# Substitutions in a nanobody against holo-[acyl-carrier-protein] synthase

The target was holo-[acyl-carrier-protein] synthase from Actinomycetota, and the binder was a nanobody. Both the structures and the outcomes below were computed; nothing was measured. Residues are numbered sequentially along each chain shown.

Target sequence: MIPVAVGTDVVEVDRIRRALDRTPTLEARVFTSDEIAYCRAAREPWQRFAARWAAKEAVIKCLGGGLPGLDPHGIEVAHLADGAPTVRLSGDVRRRAEERGIERWLVSLSHERTVATATAIALAAM

Starting nanobody, the first baseline: QVQLQESGGGLVQAGGSLRLSCAASGRTDDIVTMGWFRQAPGKEREFVAAVNLISGNIYNADSVKGRFTISRDNAKNTVSLQMNSLKPEDTAVYYCAADNGMWASRKSIDYWGQGTQVTVSS

Computed backbone of the complex, before any changes:
Amino acid sequence: MIPVAVGTDVVEVDRIRRALDRTPTLEARVFTSDEIAYCRAAREPWQRFAARWAAKEAVIKCLGGGLPGLDPHGIEVAHLADGAPTVRLSGDVRRRAEERGIERWLVSLSHERTVATATAIALAAM
Amino acid sequence: QVQLQESGGGLVQAGGSLRLSCAASGRTDDIVTMGWFRQAPGKEREFVAAVNLISGNIYNADSVKGRFTISRDNAKNTVSLQMNSLKPEDTAVYYCAADNGMWASRKSIDYWGQGTQVTVSS
Repeated sequence: MIPVAVGTDVVEVDRIRRALDRTPTLEARVFTSDEIAYCRAAREPWQRFAARWAAKEAVIKCLGGGLPGLDPHGIEVAHLADGAPTVRLSGDVRRRAEERGIERWLVSLSHERTVATATAIALAAM
Repeated sequence: QVQLQESGGGLVQAGGSLRLSCAASGRTDDIVTMGWFRQAPGKEREFVAAVNLISGNIYNADSVKGRFTISRDNAKNTVSLQMNSLKPEDTAVYYCAADNGMWASRKSIDYWGQGTQVTVSS
């Protein structure tokens, strides 16, 4: 497996909180039901939402960026058995990754009170 | 319930510049992405550039990267496309688009403008 792309994103937690509060349908359009459940299990869910938003942006950057046809709902942050984060792709996002020969993803998410960040690495076979 | 109004198209010589503008009005609170598509005669509508209004992230098609710059005015729900180093192959009708997600395929885009003609002569 060879890394073929890296994407990173940083987002202000409060910007995500205000957007989700202002626009009632946005949460479900961006996040899967499993992601929502995970985020809302925290007393302060906004850091978790912001980190997942950053992860989706990081994946989009790996896929060439500039593709408003990539549905963030199709980029799901999940966890491996050991608790490490991973991404699952579906729909048009999965097809785009397959077209680019991408077979696996590495992802890392981090946050503080005000900022969330994520990094995604796309891996292809040679 | 969102209306998009383009402006700034026209005729320009190769190597020249144009600036397109798109203003959104109506119920704009749900808009996540705004951007530009273009359609040359006999071709399908293709993505040009977009900005995510929540994150501020900017996306460009490879064919225009380094030549076109999308920007936003937060106060007016307006995006602009600065087009530099124009080539005859940039000749097209340019459409403003707005979407409630990060997606913009032709069928998933929620709102389209009327289009503005850009013609680049050699």

## Trial 1: p.Gly101Asn

The substitution was p.Gly101Asn, in CDR3 of the binder. It was predicted to bind better than the baseline. Gly101 had only grazed the target's Arg29. In the model, the Asn101 side chain formed a hydrogen bond to the backbone of Arg29 and lay against Arg29 and Pro72. The likely reason is that glycine has no side chain to offer, whereas asparagine brings a polar one able to hydrogen-bond. Asn101 was carried into the new baseline.

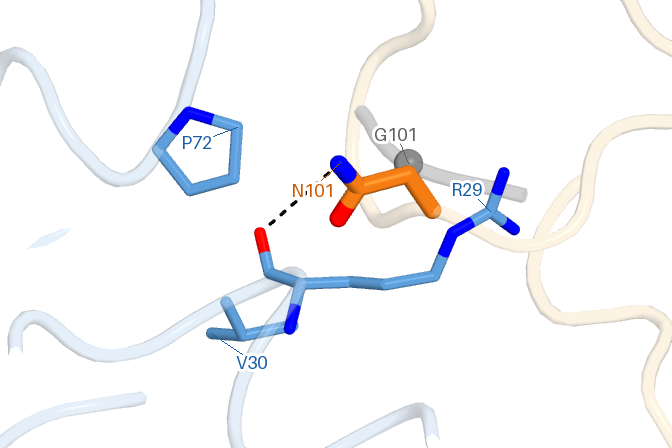
Close-up of p.Gly101Asn, with the old side chain in gray, the new one in orange and the target's Arg29, Val30 and Pro72 in blue. Here and below, any dashes link polar atoms that lie close in one sampled model; the text follows the consensus of the predictions, so the two can differ.

## Trial 2: p.Gly35Ile, p.Ile54Tyr, p.Asn57Arg and p.Trp103Tyr

Four substitutions were made together: p.Gly35Ile in CDR1, p.Ile54Tyr and p.Asn57Arg in CDR2, and p.Trp103Tyr in CDR3. The set was predicted to bind far more weakly, and the model no longer placed the binder reliably. In the baseline, Gly35 had no steady contact with the target. Ile54 made a backbone hydrogen bond to Arg15 and lay against Arg15, Ala19 and Trp53, while Asn57 hydrogen-bonded to Asp9, Glu57 and Lys61. Trp103 was surrounded by Lys56, Glu57, Ile60, Pro72 and Ile75, with a hydrogen bond to Glu57. Part of the loss may reflect tyrosine's smaller ring system filling less of that site, but the four changes cannot be separated. The baseline was unchanged.

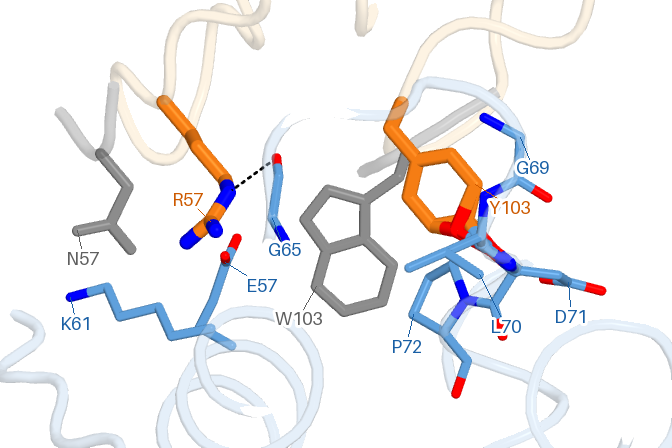
Close-up of p.Trp103Tyr and p.Asn57Arg, with the target's Glu57, Lys61, Gly65, Gly69, Leu70, Asp71 and Pro72.

## Trial 3: p.Asn57Lys

The substitution was p.Asn57Lys, in CDR2. Made alone, it was computed to be highly unfavorable, and no dependable placement on the target was found. The baseline's Asn57 had hydrogen-bonded to the target's Asp9, Glu57 and Lys61 and rested against Glu57. Lysine exchanged a neutral side chain for a positive one, and the proximity of the target's Lys61 may have made that charge unwelcome in this setting. The baseline kept Asn57.

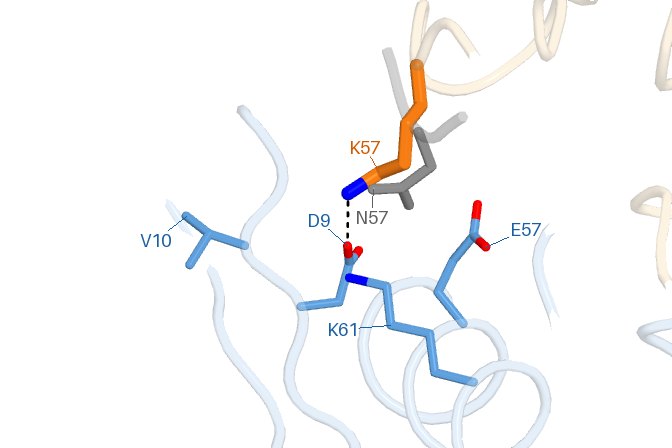
Close-up of p.Asn57Lys, with the target's Asp9, Val10, Glu57 and Lys61.

## Trial 4: p.Ser55Ile and p.Trp103Phe

Two substitutions were combined: p.Ser55Ile in CDR2 and p.Trp103Phe in CDR3. The pair was predicted to bind worse, though the binder still found a place on the target. Ser55 had hydrogen-bonded to the target's Glu57; Ile55 instead made a backbone hydrogen bond to Arg15 and touched Trp53 and Glu57. Trp103 gave up its broad contact with Lys56, Glu57, Ile60, Pro72 and Ile75, along with its hydrogen bond to Glu57. Phe103 reached Leu67 and paired backbone to backbone with Gly69. Asn101 also lost its bond to Arg29. A plausible reason is that phenylalanine is smaller than tryptophan and has no ring nitrogen for hydrogen bonding, although Ile55 may have contributed. Neither change was kept.

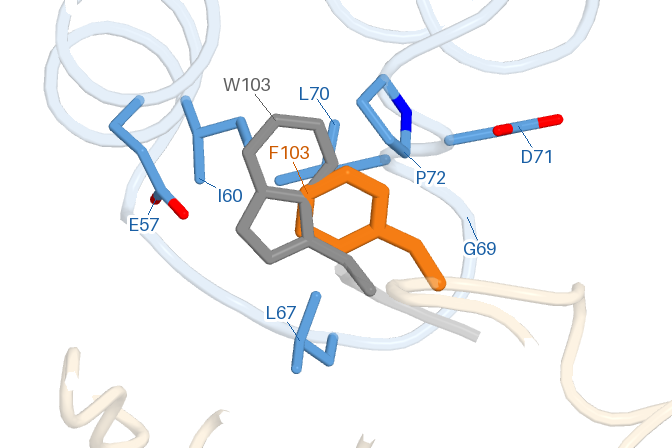
Close-up of p.Trp103Phe, with the target's Glu57, Ile60, Leu67, Gly69, Leu70, Asp71 and Pro72.

## Trial 5: p.Ile54Asp and p.Trp103Phe

The substitutions were p.Ile54Asp in CDR2 and p.Trp103Phe in CDR3. Together they were predicted to be strongly harmful, with no trustworthy pose. Ile54 had nestled against the target's Arg15, Ala19 and Trp53, and Trp103 had filled the site around Ile60, Pro72 and Ile75. Aspartate probably suited the first location poorly, since a charged side chain gains little from Ala19 and Trp53. How much of the loss belonged to each change remained open. The baseline stood.

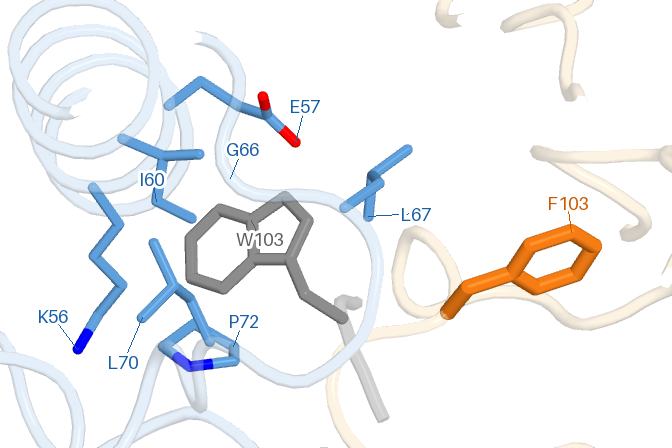
Close-up of p.Trp103Phe, with the target's Lys56, Glu57, Ile60, Gly66, Leu67, Leu70 and Pro72.

## Trial 6: p.Gly56Asp and p.Asn57Lys

Two neighboring CDR2 substitutions were made: p.Gly56Asp and p.Asn57Lys. The pair was predicted to bind more tightly than the baseline. Gly56 had made only slight contact with the target's Arg15; Asp56 formed a salt bridge with it. Lys57 gave up Asn57's hydrogen bonds to Asp9, Glu57 and Lys61, but gained a salt bridge with Asp9 and a side-chain hydrogen bond to the backbone of Val10. The gain plausibly came from matching opposite charges. Because Lys57 alone had failed on this same baseline, adding Asp56 made the difference between the two outcomes. Both residues were carried forward.

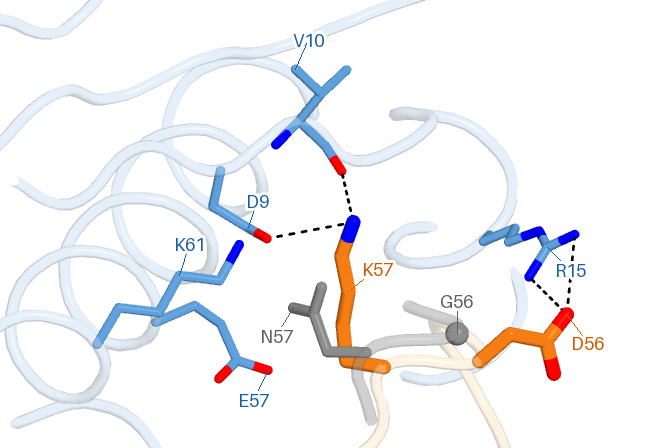
Close-up of p.Asn57Lys and p.Gly56Asp, with the target's Asp9, Val10, Arg15, Glu57 and Lys61.

## Trial 7: p.Ser55Asn and p.Ser105Tyr

The substitutions were p.Ser55Asn in CDR2 and p.Ser105Tyr in CDR3. The pair was predicted to bind far worse, even though a pose was retained. Ser55's backbone hydrogen bond to the target's Arg15 was replaced by an Asn55 hydrogen bond to Glu57. Residue 105 shifted from Pro68 to Gly69, Trp103 lost contact with Leu70, and Lys57 came close to the like-charged Lys61. These modest exchanges did not clearly explain so large a drop. Both serines stayed in the baseline.

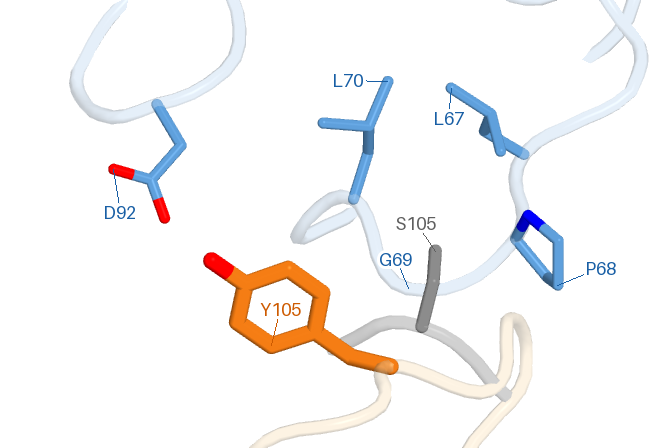
Close-up of p.Ser105Tyr, with the target's Leu67, Pro68, Gly69, Leu70 and Asp92.

## Trial 8: p.Asp29Leu, p.Asp30Lys, p.Tyr59Phe and p.Ser105Lys

Four substitutions were combined: p.Asp29Leu and p.Asp30Lys in CDR1, p.Tyr59Phe in CDR2, and p.Ser105Lys in CDR3. The set was computed to be very unfavorable, and the binder's position became uncertain. Asp29 had brushed the target's Thr23 and Asp30 had rested on it, while Ser105 had touched Pro68. Tyr59 had both lain against Glu57 and hydrogen-bonded to it. Phenylalanine lacks the hydroxyl group, so loss of that bond may have contributed, but no single change could be blamed. All four were discarded.

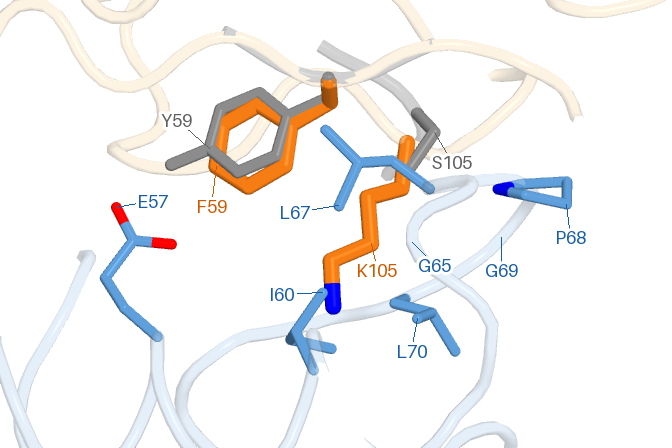
Close-up of p.Ser105Lys and p.Tyr59Phe laid onto the earlier design's pose, with the target's Glu57, Ile60, Gly65, Leu67, Pro68, Gly69 and Leu70.

## Trial 9: p.Asp30Arg and p.Ser55Asn

The substitutions were p.Asp30Arg in CDR1 and p.Ser55Asn in CDR2. Together they were predicted to bind far more weakly, without a reliable pose. The baseline's Asp30 had sat against the target's Thr23, and Ser55 had supplied a backbone hydrogen bond to Arg15. With no dependable new contacts to compare, the cause could not be assigned to either residue. The baseline remained as before.

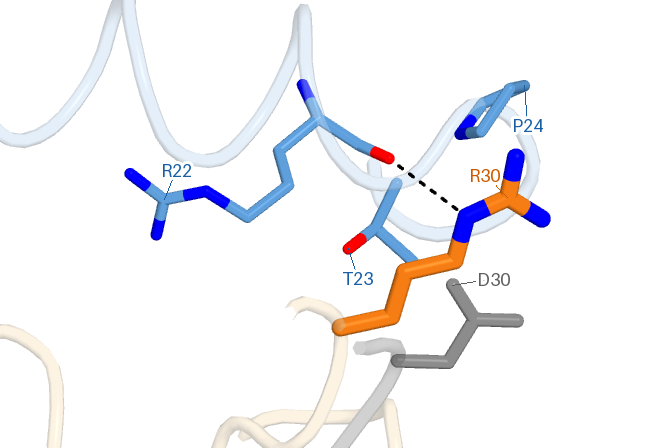
Close-up of p.Asp30Arg, with the target's Arg22, Thr23 and Pro24.

## Trial 10: p.Asp30Pro, p.Tyr59Ser, p.Asn100Arg and p.Asn101Tyr

Four substitutions were made: p.Asp30Pro in CDR1, p.Tyr59Ser in CDR2, and p.Asn100Arg and p.Asn101Tyr in CDR3. The combination was predicted to be severely harmful, and its placement was unresolved. Asp30 had contacted the target's Thr23, and Tyr59 had hydrogen-bonded to Glu57. Asn100 had made a backbone hydrogen bond to Arg29, whose backbone also received a bond from the Asn101 side chain. Putting a positive arginine at position 100, beside the target's positive Arg29, may have been unfavorable, but the other changes confounded the result. None was retained.

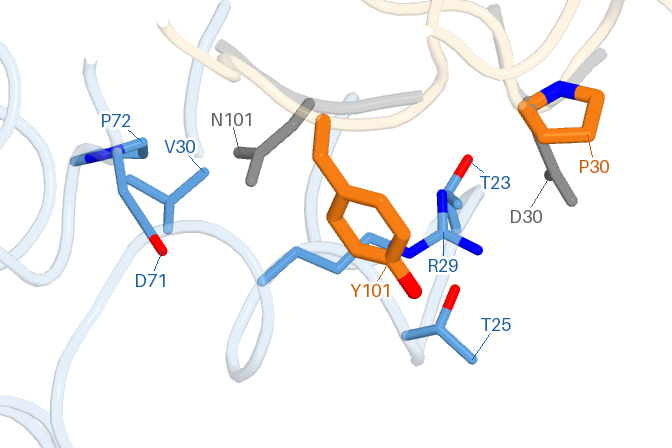
Close-up of p.Asn101Tyr and p.Asp30Pro laid onto the earlier design's pose, with the target's Thr23, Thr25, Arg29, Val30, Asp71 and Pro72.

## Trial 11: p.Leu53Phe and p.Ser55Asn

Two CDR2 substitutions were paired: p.Leu53Phe and p.Ser55Asn. The pair was predicted to bind much worse, and the model lost a convincing arrangement. Leu53 had made no steady contact with the target, whereas Ser55 had made a backbone hydrogen bond to Arg15. The known contacts did not reveal why the loss was so large. Leu53 and Ser55 were kept.

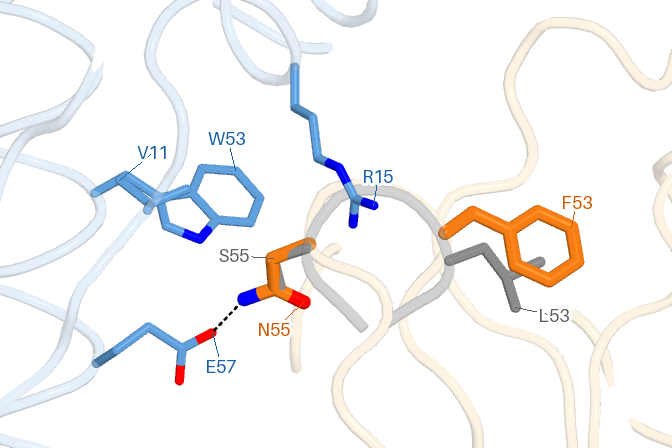
Close-up of p.Ser55Asn and p.Leu53Phe, with the target's Val11, Arg15, Trp53 and Glu57.

## Trial 12: p.Ala104Leu and p.Ser105Tyr

Two adjacent CDR3 substitutions were made: p.Ala104Leu and p.Ser105Tyr. Together they were predicted to bind better than the baseline. Ala104 had no steady contact; Leu104 lightly met the target's Pro68 and Gly69. Ser105 had touched Pro68, while Tyr105 lay against Leu70 and Asp71. Elsewhere, Asp99 gained a salt bridge with Arg29, Asn100 a hydrogen bond to Thr25, and Val32 contact with Leu26, although Asn101 lost its bond to Arg29. The larger side chains probably helped by covering more of the target's loop. Their individual shares were unknown, and both entered the baseline.

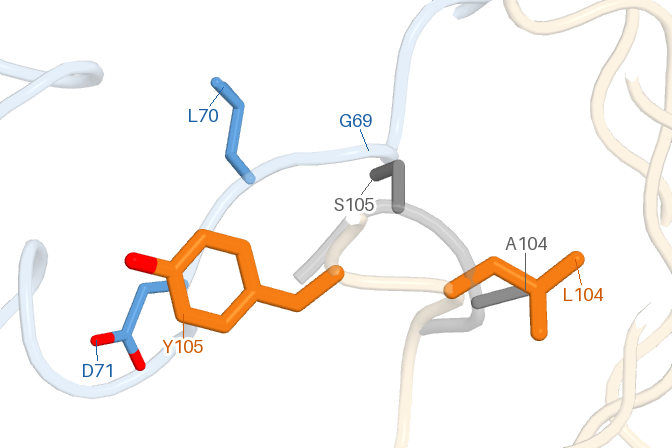
Close-up of p.Ser105Tyr and p.Ala104Leu, with the old binder laid onto the new pose and the target's Gly69, Leu70 and Asp71 shown.

## Trial 13: p.Asp29Glu

The substitution was p.Asp29Glu, in CDR1. It was predicted to be harmless, binding about as well as the baseline. Both side chains made only marginal contact with the target's Arg22 and Thr23. Their shared negative charge offers a simple explanation for the similarity. The baseline retained Asp29.

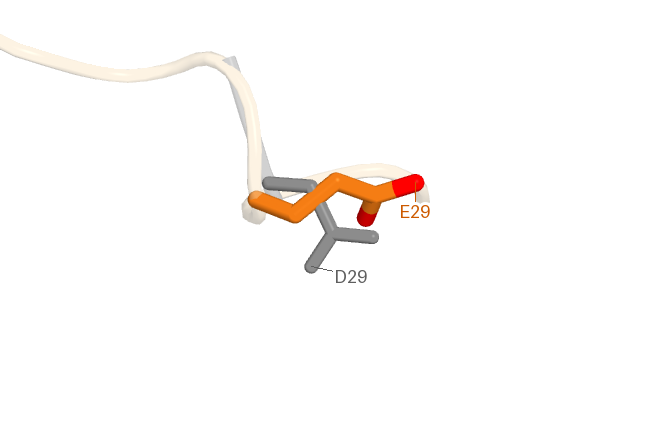
Close-up of p.Asp29Glu, with no target residue close enough to be drawn.

## Trial 14: p.Ile54Gln and p.Tyr105Leu

The substitutions were p.Ile54Gln in CDR2 and p.Tyr105Leu in CDR3. The pair was predicted to bind far more weakly, with no dependable pose. Ile54 had lain against the target's Arg15 and Ala19 and made a backbone hydrogen bond to Arg15; Tyr105 had covered Leu70 and Asp71. Glutamine's polar side chain was probably a poorer match for Ala19, though the loss of Tyr105 may have mattered as well. Both original residues remained.

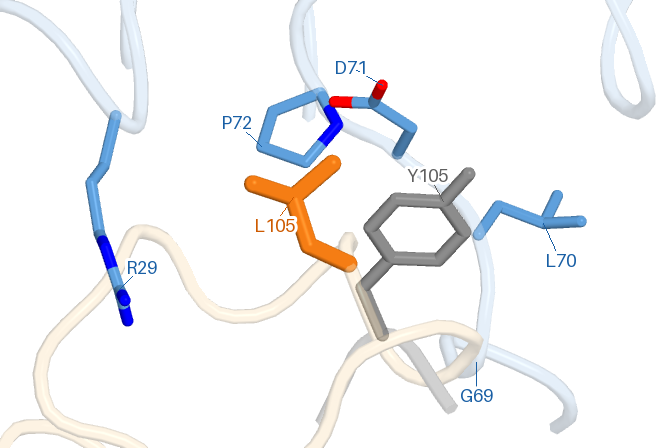
Close-up of p.Tyr105Leu laid onto the earlier design's pose, with the target's Arg29, Gly69, Leu70, Asp71 and Pro72.

## Trial 15: p.Asn52Arg and p.Tyr105Thr

The substitutions were p.Asn52Arg in CDR2 and p.Tyr105Thr in CDR3. Together they were computed to be markedly unfavorable, and the complex was not placed with confidence. Asn52 had come only marginally near the target's Trp53, while Tyr105 had lain against Leu70 and Asp71. Threonine is smaller and has no aromatic ring, so it may have covered that surface less well; the effect of Arg52 was not isolated. The baseline did not change.

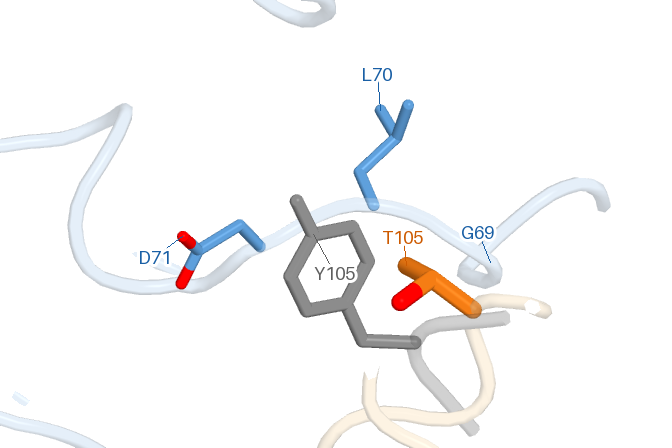
Close-up of p.Tyr105Thr laid onto the earlier design's pose, with the target's Gly69, Leu70 and Asp71.

## Trial 16: p.Asn52Met

The substitution was p.Asn52Met, in CDR2. On its own it was predicted to bind far worse, despite a retained pose. Asn52 had slightly touched the target's Trp53; Met52 slightly touched Glu57 instead. Ile54 gained contact with Trp53 but lost it with Arg15, and Tyr105 gained contact with Gly69. Those small shifts did not explain the size of the penalty. Asn52 was kept.

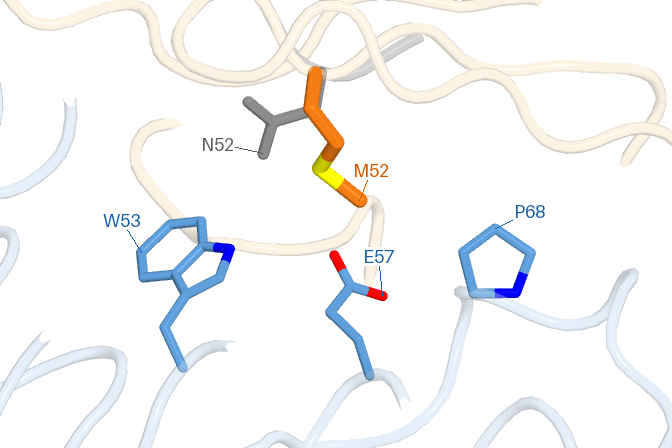
Close-up of p.Asn52Met, with the target's Trp53, Glu57 and Pro68.

## Trial 17: p.Asp29Glu, p.Asp30Arg, p.Ser55Asn and p.Ile58Leu

Four substitutions were combined: p.Asp29Glu and p.Asp30Arg in CDR1, and p.Ser55Asn and p.Ile58Leu in CDR2. The set was predicted to bind more tightly than the baseline. Glu29 gained a backbone hydrogen bond to the target's Arg22. Arg30 kept contact with Thr23, added Pro24, and formed hydrogen bonds to Arg22's backbone through its side chain and to Thr23 through its own backbone. Asn55 lost Ser55's backbone bond to Arg15, and residue 58 had no steady contact before or after. Arginine's longer, polar side chain plausibly helped CDR1 reach more of the target, but the benefit belonged to the set. All four changes were adopted.

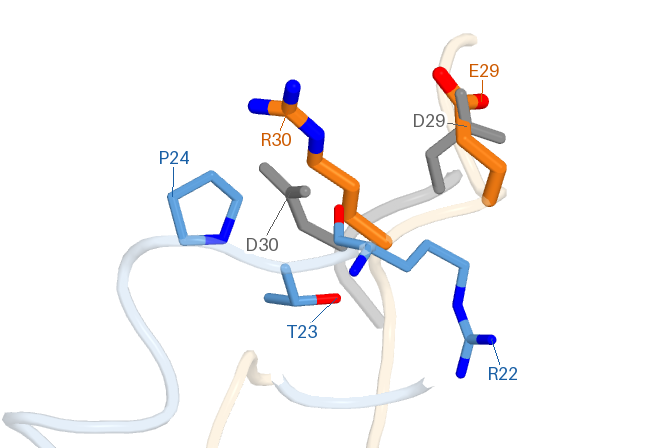
Close-up of p.Asp30Arg and p.Asp29Glu, with the target's Arg22, Thr23 and Pro24.

## The final design

The last baseline was the best design overall, and it was predicted to bind far better than the starting nanobody. It carried Glu29, Arg30, Asn55, Asp56, Lys57, Leu58, Asn101, Leu104 and Tyr105.

Final nanobody: QVQLQESGGGLVQAGGSLRLSCAASGRTERIVTMGWFRQAPGKEREFVAAVNLINDKLYNADSVKGRFTISRDNAKNTVSLQMNSLKPEDTAVYYCAADNNMWLYRKSIDYWGQGTQVTVSS

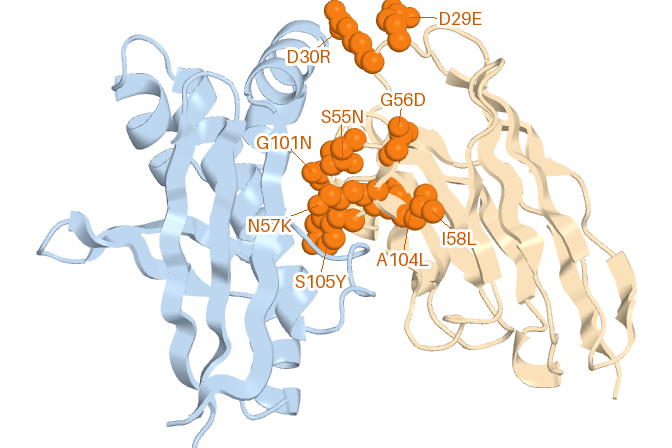
The whole final complex, with the target in pale blue, the binder in pale orange and the side chains that differ from the start as orange spheres.

## What this target wanted from a binder

The predictions favored a broad aromatic anchor at binder position 103. Trp103 sat among the target's Lys56, Glu57, Ile60, Pro72 and Ile75, and every set that replaced it with tyrosine or phenylalanine fared worse, though always alongside another change. Nearby, they favored Tyr105 with Leu104 over the target's Leu70 and Asp71 loop, and a small polar Asn101 beside Arg29 and Pro72.

In CDR2, Ile54 deserved to be kept: tyrosine, aspartate and glutamine all appeared in losing sets. Charge was best placed in pairs, with Asp56 facing Arg15 and Lys57 facing Asp9; Lys57 without Asp56 was predicted to be harmful. Tyr59, which bonded to Glu57, was also best left alone, though its replacements were never tested singly. Asn52 was sensitive for reasons the contacts did not show.

In CDR1, Arg30 could serve the Arg22 to Pro24 stretch, but only one of its two combinations succeeded. Asn55 was similarly dependent on context, failing in several sets before appearing in the best one. The acids Asp99 and Asp110 suited the target's Arg29, which argued for keeping negative charge there. The predictions therefore advised against shrinking the aromatic anchor, placing polar or charged groups at position 54, or adding a charge without checking its partner.